Shaping a nanobody against a bacterial ACT domain protein

The target is a bacterial protein containing an ACT domain, a fold that often serves in regulation.

Target sequence: MKLKQISVFLENRPGVLAELTTLLGEGGVNIRALSIAESRDFGVVRMIVPDPASAAALLGEKGYSIQVVEVLAVEVADEPGGLAKALRALAEERLNVDYLYTFMNKLSENAVIVLRIDNLDFARSVLSKRGFRLLSQEDFSRL

The binder is a nanobody, numbered sequentially along its chain, with three variable loops, CDR1 to CDR3.

Starting sequence: EVQLVESGGGVVQPGGSLRLSCVASRIIDSIRAIAWYRQTPGNQRDWLATIDSSGRAMYADSVKGRFTVSRDNAKNTVYLQMNSLRPEDTALYYCRDIEGIYWGQGTLVTVSS

Predicted structure:
């Protein structure tokens, strides 16, 4: 199953992130990865969760504006140049990365890169052919 | 990301109205969240409004009550209805996929007496 990211669109005011994360916690939603992109008046909270359909339904029910998008998750070695190796592979194929964020996979000692990228199926093929491990939605569903 | 094209700008008197359009450059498989911004010379782009895939809208305080964002998914178009326009609304207006990084050329709105 292709990996889904939930993007939550928030006014940039005090306490808004605490409200969101409290709601998710009370609803039993574990956040596996999170990134925040802000401007002066407006923010986007990007997250990976075990059950994106259920989390999206909860957020919509509570009145949040959201988007569910496909993203790519790539394991890279947690060493100098590990991230760069993956990004060079994509750049050689002229693939444009819209944004990325990272976190550490506790079980494998590797970093994980979440990428939003044009032509995601081709990007998946490029990275897989070059030996990178790609994570699926099922990988994030486990506790 | 899908490229979007802005249109509908022009010259209008204070108190007037304009409707801007934001059209996808190609047919898309899924409905996307779209945001409107504006920019005056020498300043950062300011966020104005967002419409998500379900049609839910958010607005910056500076335009609440005067601007309305809407969408027509059959035409792959998002609209910004601007009412009660003021000289300070003069700017270059942009729409963008919230999850993307692409900026179009924008559409110019001039509010002058």
């Amino acid at each position: 199953m292709k990996l889904k990211q939930i993007s939550v669109f928030l006014e940039n005011r005090p306490g808004v992130l605490a409200e969101l994360t409290t709601l998710l916690g009370e609803g039993g939603v574990n956040i596996r990865a999170l990134s925040i992109a802000e401007s002066r008046d407006f923010g986007v909270v990007r997250m990976i969760v075990p059950d994106p359909a259920s989390a999206a339904a909860l957020l919509g029910e509570k009145g949040y504006s959201i988007q569910v998008v496909e993203v790519l998750a790539v394991e890279v070695a947690d060493e100098p140049g590990g991230l760069a190796k993956a990004l060079r592979a994509l750049a050689e194929e002229r693939l444009n990365v819209d944004y990325l964020y990272t976190f550490m996979n506790k079980l494998s000692e590797n970093a994980v890169i979440v990428l939003r990228i044009d032509n995601l199926d081709f990007a998946r093929s490029v990275l897989s052919k070059r030996g990178f491990r790609l994570l699926s939605q099922e990988d994030f569903s486990r506790l | 990301e899908v490229q979007l094209v802005e249109s509908g700008g022009g010259v209008v008197q204070p108190g007037g109205s304009l409707r801007l359009s934001c059209v996808a450059s190609r047919i898309i498989d899924s409905i996307r969240a779209i945001a409107w911004y504006r920019q005056t010379p020498g300043n950062q782009r300011d966020w104005l409004a967002t419409i998500d895939s379900s049609g839910r809208a958010m607005y910056a305080d500076s335009v609440k009550g005067r601007f309305t964002v809407s969408r027509d998914n059959a035409k792959n178009t998002v609209y910004l209805q601007m009412n009660s326009l003021r000289p300070e609304d003069t700017a270059l207006y942009y729409c963008r996929d919230i999850e993307g990084i692409y900026w179009g050329q924008g559409t110019l709105v001039t509010v002058s007496s």

The site lies mostly on the target's strands, with aromatic F9 and F42, polar S65 and Q67, and charged E11 and R46. Every structure and outcome here is computed, with nothing measured in a laboratory. Each round is compared with the parent sequence, the best design so far.

Would D to E at position 52, R to F at 56 and E to Y at 99 hurt the binder's grip? Prediction: yes, severely. The variant has no reliable placement. In the parent, binder D52 and R56 hydrogen-bond to the target's backbone, and E99 forms a salt bridge with target R46. Disturbing these polar anchors together may explain the loss.

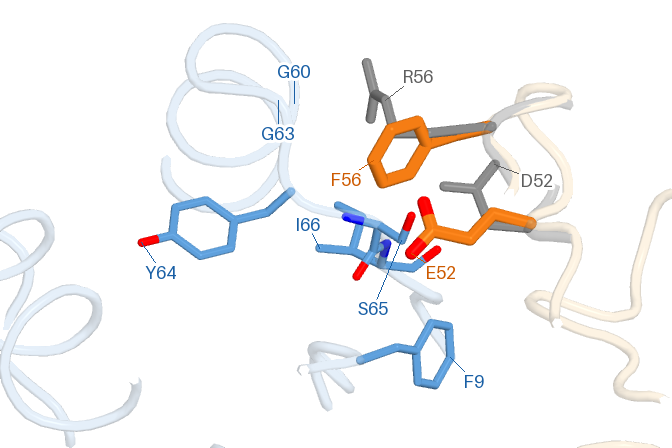
Substitutions at 52 and 56, overlaid on the parent's pose near target Y64, S65 and I66, with old side chains gray, new ones orange and target residues blue. Each close-up shows one of several predicted models, with close polar atoms joined by dashes; the text counts only contacts that most of the models share.

Imagine A to L at position 33 with R to I at 56. How would affinity compare? Prediction: lower. In CDR1, leucine gives up alanine's contact with target F9 and its backbone bond to Q67. In CDR2, isoleucine cannot replace arginine's hydrogen bonds and makes no lasting contact. Either could be responsible.

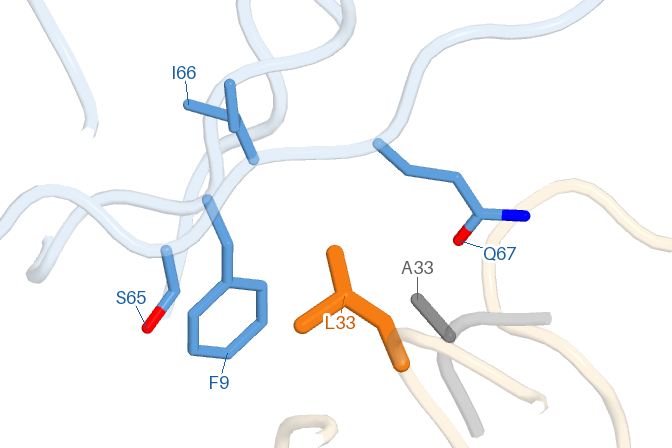
A to L at 33, beside target F9, S65 and Q67.

Does a variant with A to G at position 33, D to Q at 52 and I to P at 101 bind more tightly? Prediction: no, far more weakly. Its placement is too uncertain to read. The original residues touch target F9, S65 and D98 respectively, and glycine and proline might also disturb the loops.

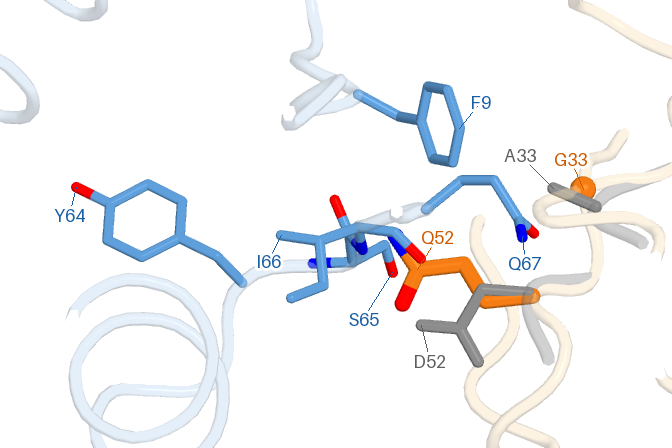
Substitutions at 33 and 52, overlaid on the parent's pose near target F9, S65 and Q67.

Suppose we introduce R to L at position 32 and M to L at 58. What happens to binding? Prediction: it likely improves. Binder R32 sits near target R116, positive against positive. Leucine instead nestles among target S7, V8, F9, V44, S65, I66 and Q67, while L58 keeps methionine's contacts with F9 and E11. Trading repulsion for burial is a plausible cause, though the substitutions are not separated. Both enter the parent sequence.

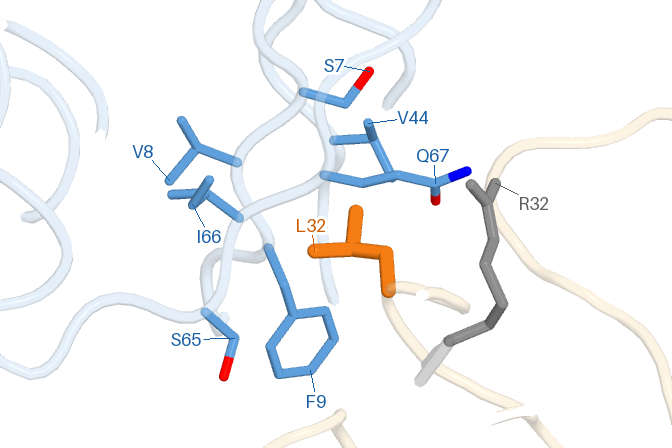
R to L at 32 among target F9, V44 and Q67, with the old binder overlaid on the new pose.

What effect does A to V at position 33 have on affinity? Prediction: a sharp decrease. Valine still touches target F9 and adds a backbone bond to Q67, but the binder shifts, and its L32 leaves target S7 and V8. There seems to be little room here.

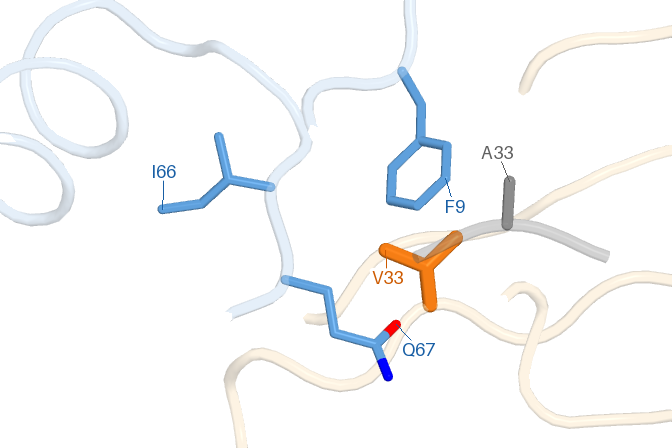
A to V at 33, beside target F9 and Q67.

Is affinity gained or lost with L to V at position 58 and I to Y at 101? Prediction: lost. The shorter valine touches target F42 but gives up F9 and E11. Tyrosine, in CDR3, keeps target D98 and adds D118, while binder L32 loses its backbone bond to Q67. Insufficient reach at 58 is one possible explanation.

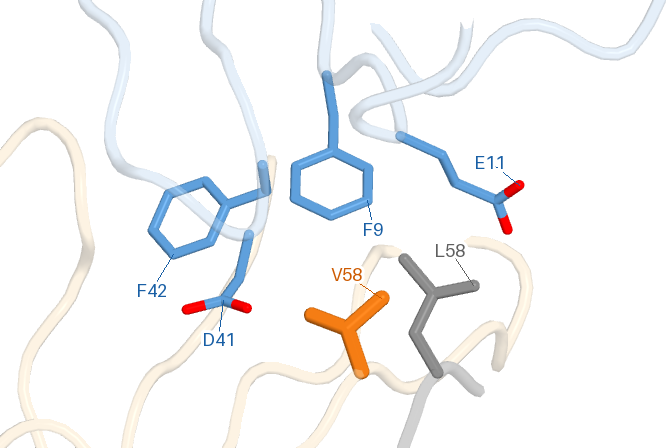
L to V at 58, near target F9, E11 and F42.

Would S to R at position 54 weaken the grip? Prediction: no, it would strengthen it. This CDR2 serine only grazes target S65. Arginine extends to the backbone of target G60, G63 and Y64, where its several hydrogen-bond donors suit carbonyl oxygens. R54 is carried forward.

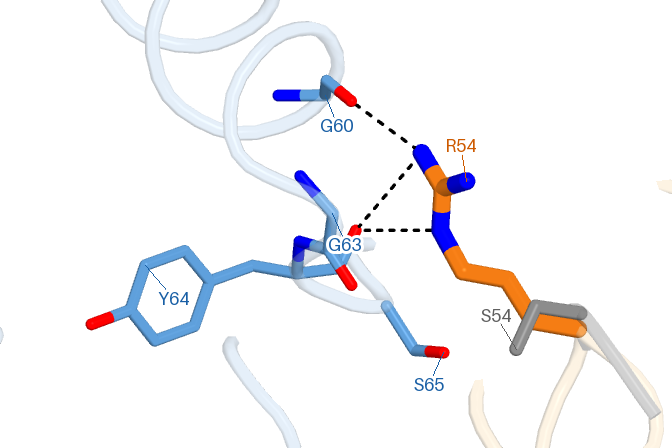
S to R at 54, near target G60, G63 and Y64.

How would affinity compare with D to K at position 52 and S to A at 53? Prediction: much lower. Both original side chains hydrogen-bond to target S65, and neither replacement does. Binder R54 and R56 also lose bonds to target G63. Lysine's new salt bridge with target E11 apparently cannot compensate.

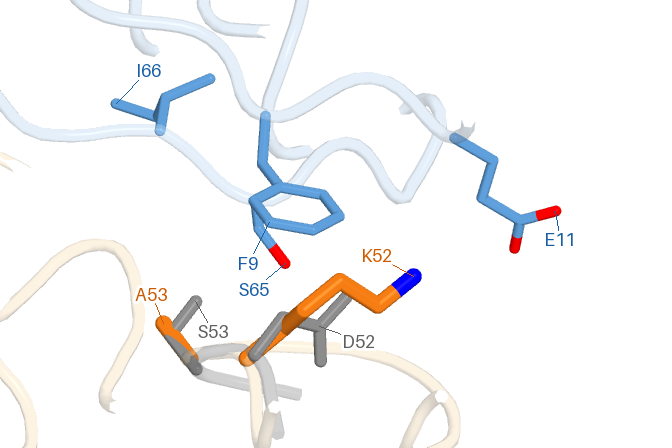
Substitutions at 52 and 53, near target E11 and S65.

Is binding tighter with S to Y at position 30, L to Y at 32 and I to H at 101? Prediction: no, much weaker. The binder moves, and its Y32 merely brushes target Q67, abandoning leucine's niche. Its Y30 hardly engages, while H101 stays against target D98. Tyrosine may be too bulky at 32.

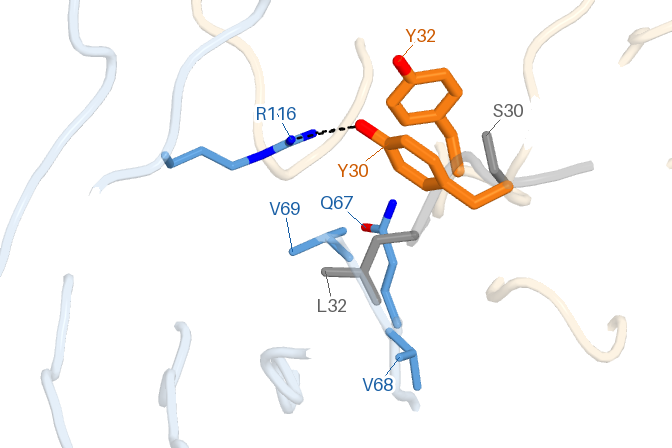
Tyrosines at 30 and 32 near target Q67 and V68, with the old binder overlaid on the new pose.

What would S to F at position 53, R to H at 56 and Y to S at 102 do to binding? Prediction: probably weaken it greatly. All three lose hydrogen bonds to the target: position 53 to S65, 56 to G63 and S65, and 102 to D118. The replacements make little contact, and the blame may be shared.

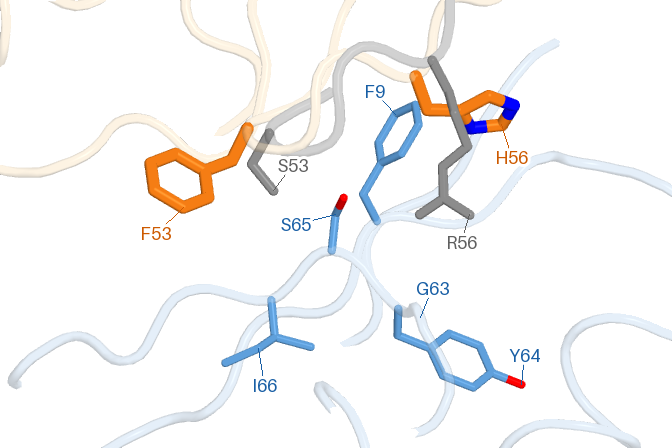
Substitutions at 53 and 56, near target G63 and S65.

How does affinity respond to D to N at position 52, S to N at 53 and E to Q at 99? Prediction: it increases. Binder N52 rests against target F9 and S65, without aspartate's hydrogen bond. N53 keeps serine's bond to target S65 and adds one to the I66 backbone. Q99 gives up the salt bridge and bonds to target Q5 and Y99, but hydrogen-bonds to S7, R46 and Q67. Binder R56 turns toward target E11. Neutral amides, which both donate and accept hydrogen bonds, seem to suit this surface. All three join the parent sequence.

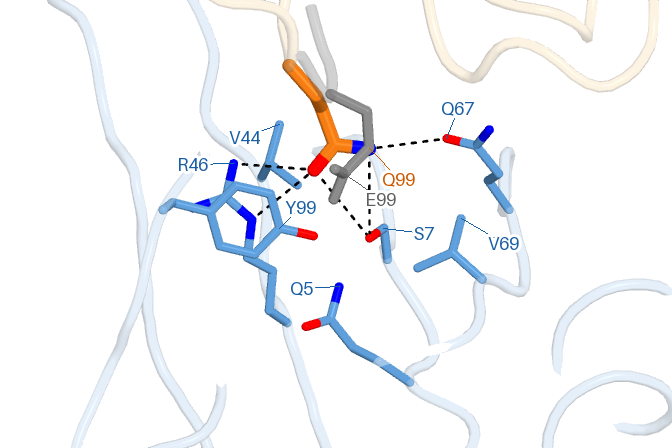
E to Q at 99, among target S7, R46 and Q67.

Does N to D at position 53 gain or lose affinity? Prediction: it loses a great deal. The bond to target S65 survives, but the one to the I66 backbone goes. Aspartate cannot donate to a carbonyl, and since serine managed without that bond, the added charge probably matters too.

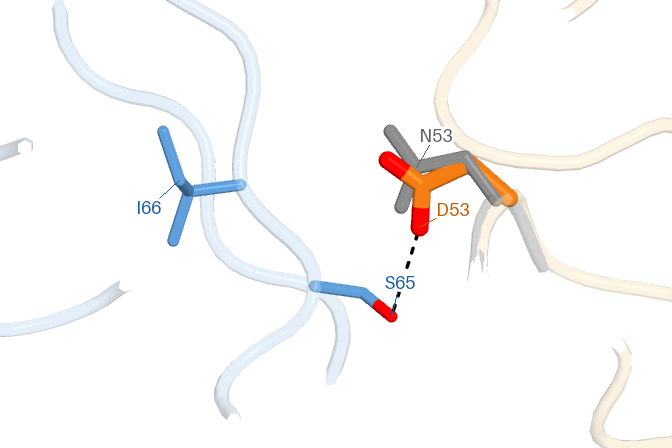
N to D at 53, beside target S65 and I66.

Would A to V at position 33 hurt the present parent? Prediction: yes, badly. Alanine lies against target F9, whereas the valine variant finds no dependable placement. Crowding is again a reasonable inference.

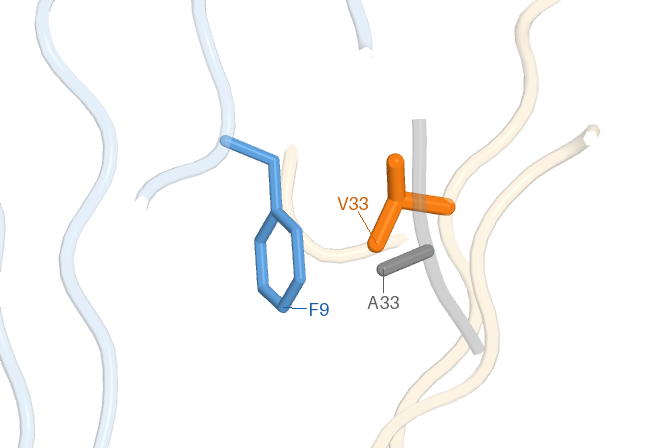
A to V at 33, beside target F9.

Imagine R to Y at position 54. Where would affinity stand? Prediction: far lower. Tyrosine lies along target G63, Y64 and S65 and keeps the Y64 backbone bond, but loses the one to G60. Arginine's reach and charge seem to offer what neither serine nor tyrosine can.

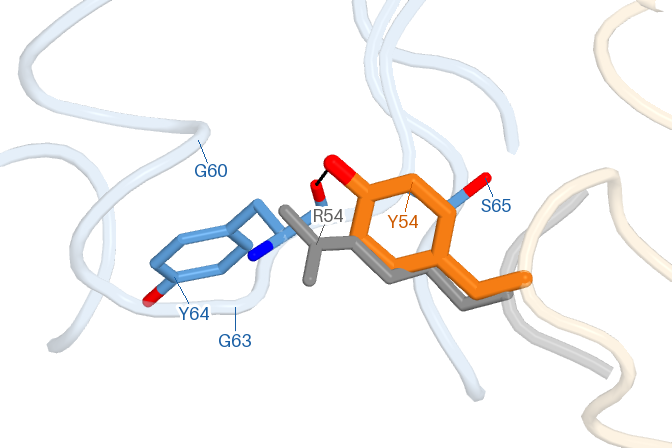
R to Y at 54, near target G60, Y64 and S65.

Do S to A at position 30, R to L at 56 and I to V at 101 tighten binding? Prediction: no, it is essentially unchanged. Position 30 bonds to target Q67 through its backbone, which alanine preserves, and valine still touches target D98. Leucine stays against target E11 without arginine's salt bridge, suggesting that this bridge is dispensable. The parent is retained.

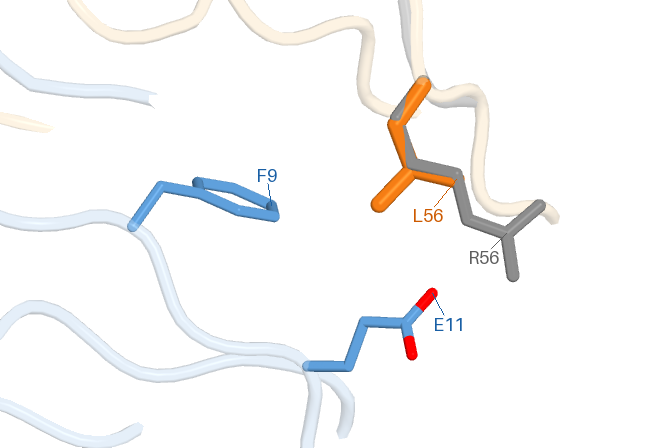
R to L at 56, near target F9 and E11.

Suppose we make L to Q at position 32, R to N at 56 and L to N at 58. What follows? Prediction: binding probably weakens drastically. No trustworthy complex emerges. Both leucines cover target F9 in the parent, so polar replacements may undo the hydrophobic center, although the change at 56 could contribute.

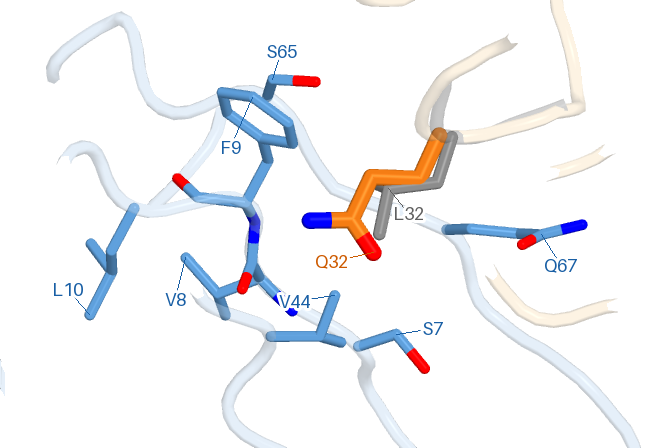
L to Q at 32, overlaid on the parent's pose near target F9, V44 and Q67.

The best design overall combines L32, N52, N53, R54, L58 and Q99. It is predicted to bind far better than the start, with a confidently modelled interface.

Final sequence: EVQLVESGGGVVQPGGSLRLSCVASRIIDSILAIAWYRQTPGNQRDWLATINNRGRALYADSVKGRFTVSRDNAKNTVYLQMNSLRPEDTALYYCRDIQGIYWGQGTLVTVSS

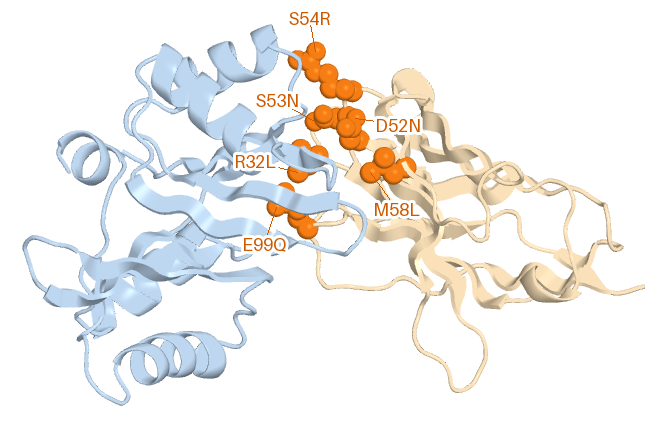
The final complex, with the target pale blue, the binder pale orange and side chains that differ from the start as orange spheres.

What does this target want? The predictions favor hydrophobic cover over its F9, F42 and V44, supplied by leucines at binder positions 32 and 58, a small alanine at 33, and the unchanged W47 and I98. Around that center they favor hydrogen bonding: asparagine at 53 for target S65 and I66, arginine at 54 for the G60 and Y64 backbone, and glutamine at 99 for S7, R46 and Q67. Position 52 appears to suit a short polar side chain. Most of these preferences come from grouped substitutions, so the evidence is firmest at 33, 53 and 54.

In the final design, positions 30, 56 and 101 tolerate the aliphatic replacements tried. The predictions argue against enlarging 33, placing aspartate at 53 or swapping R54 for tyrosine and, less directly, against long side chains at 52 or polar ones at 32 and 58.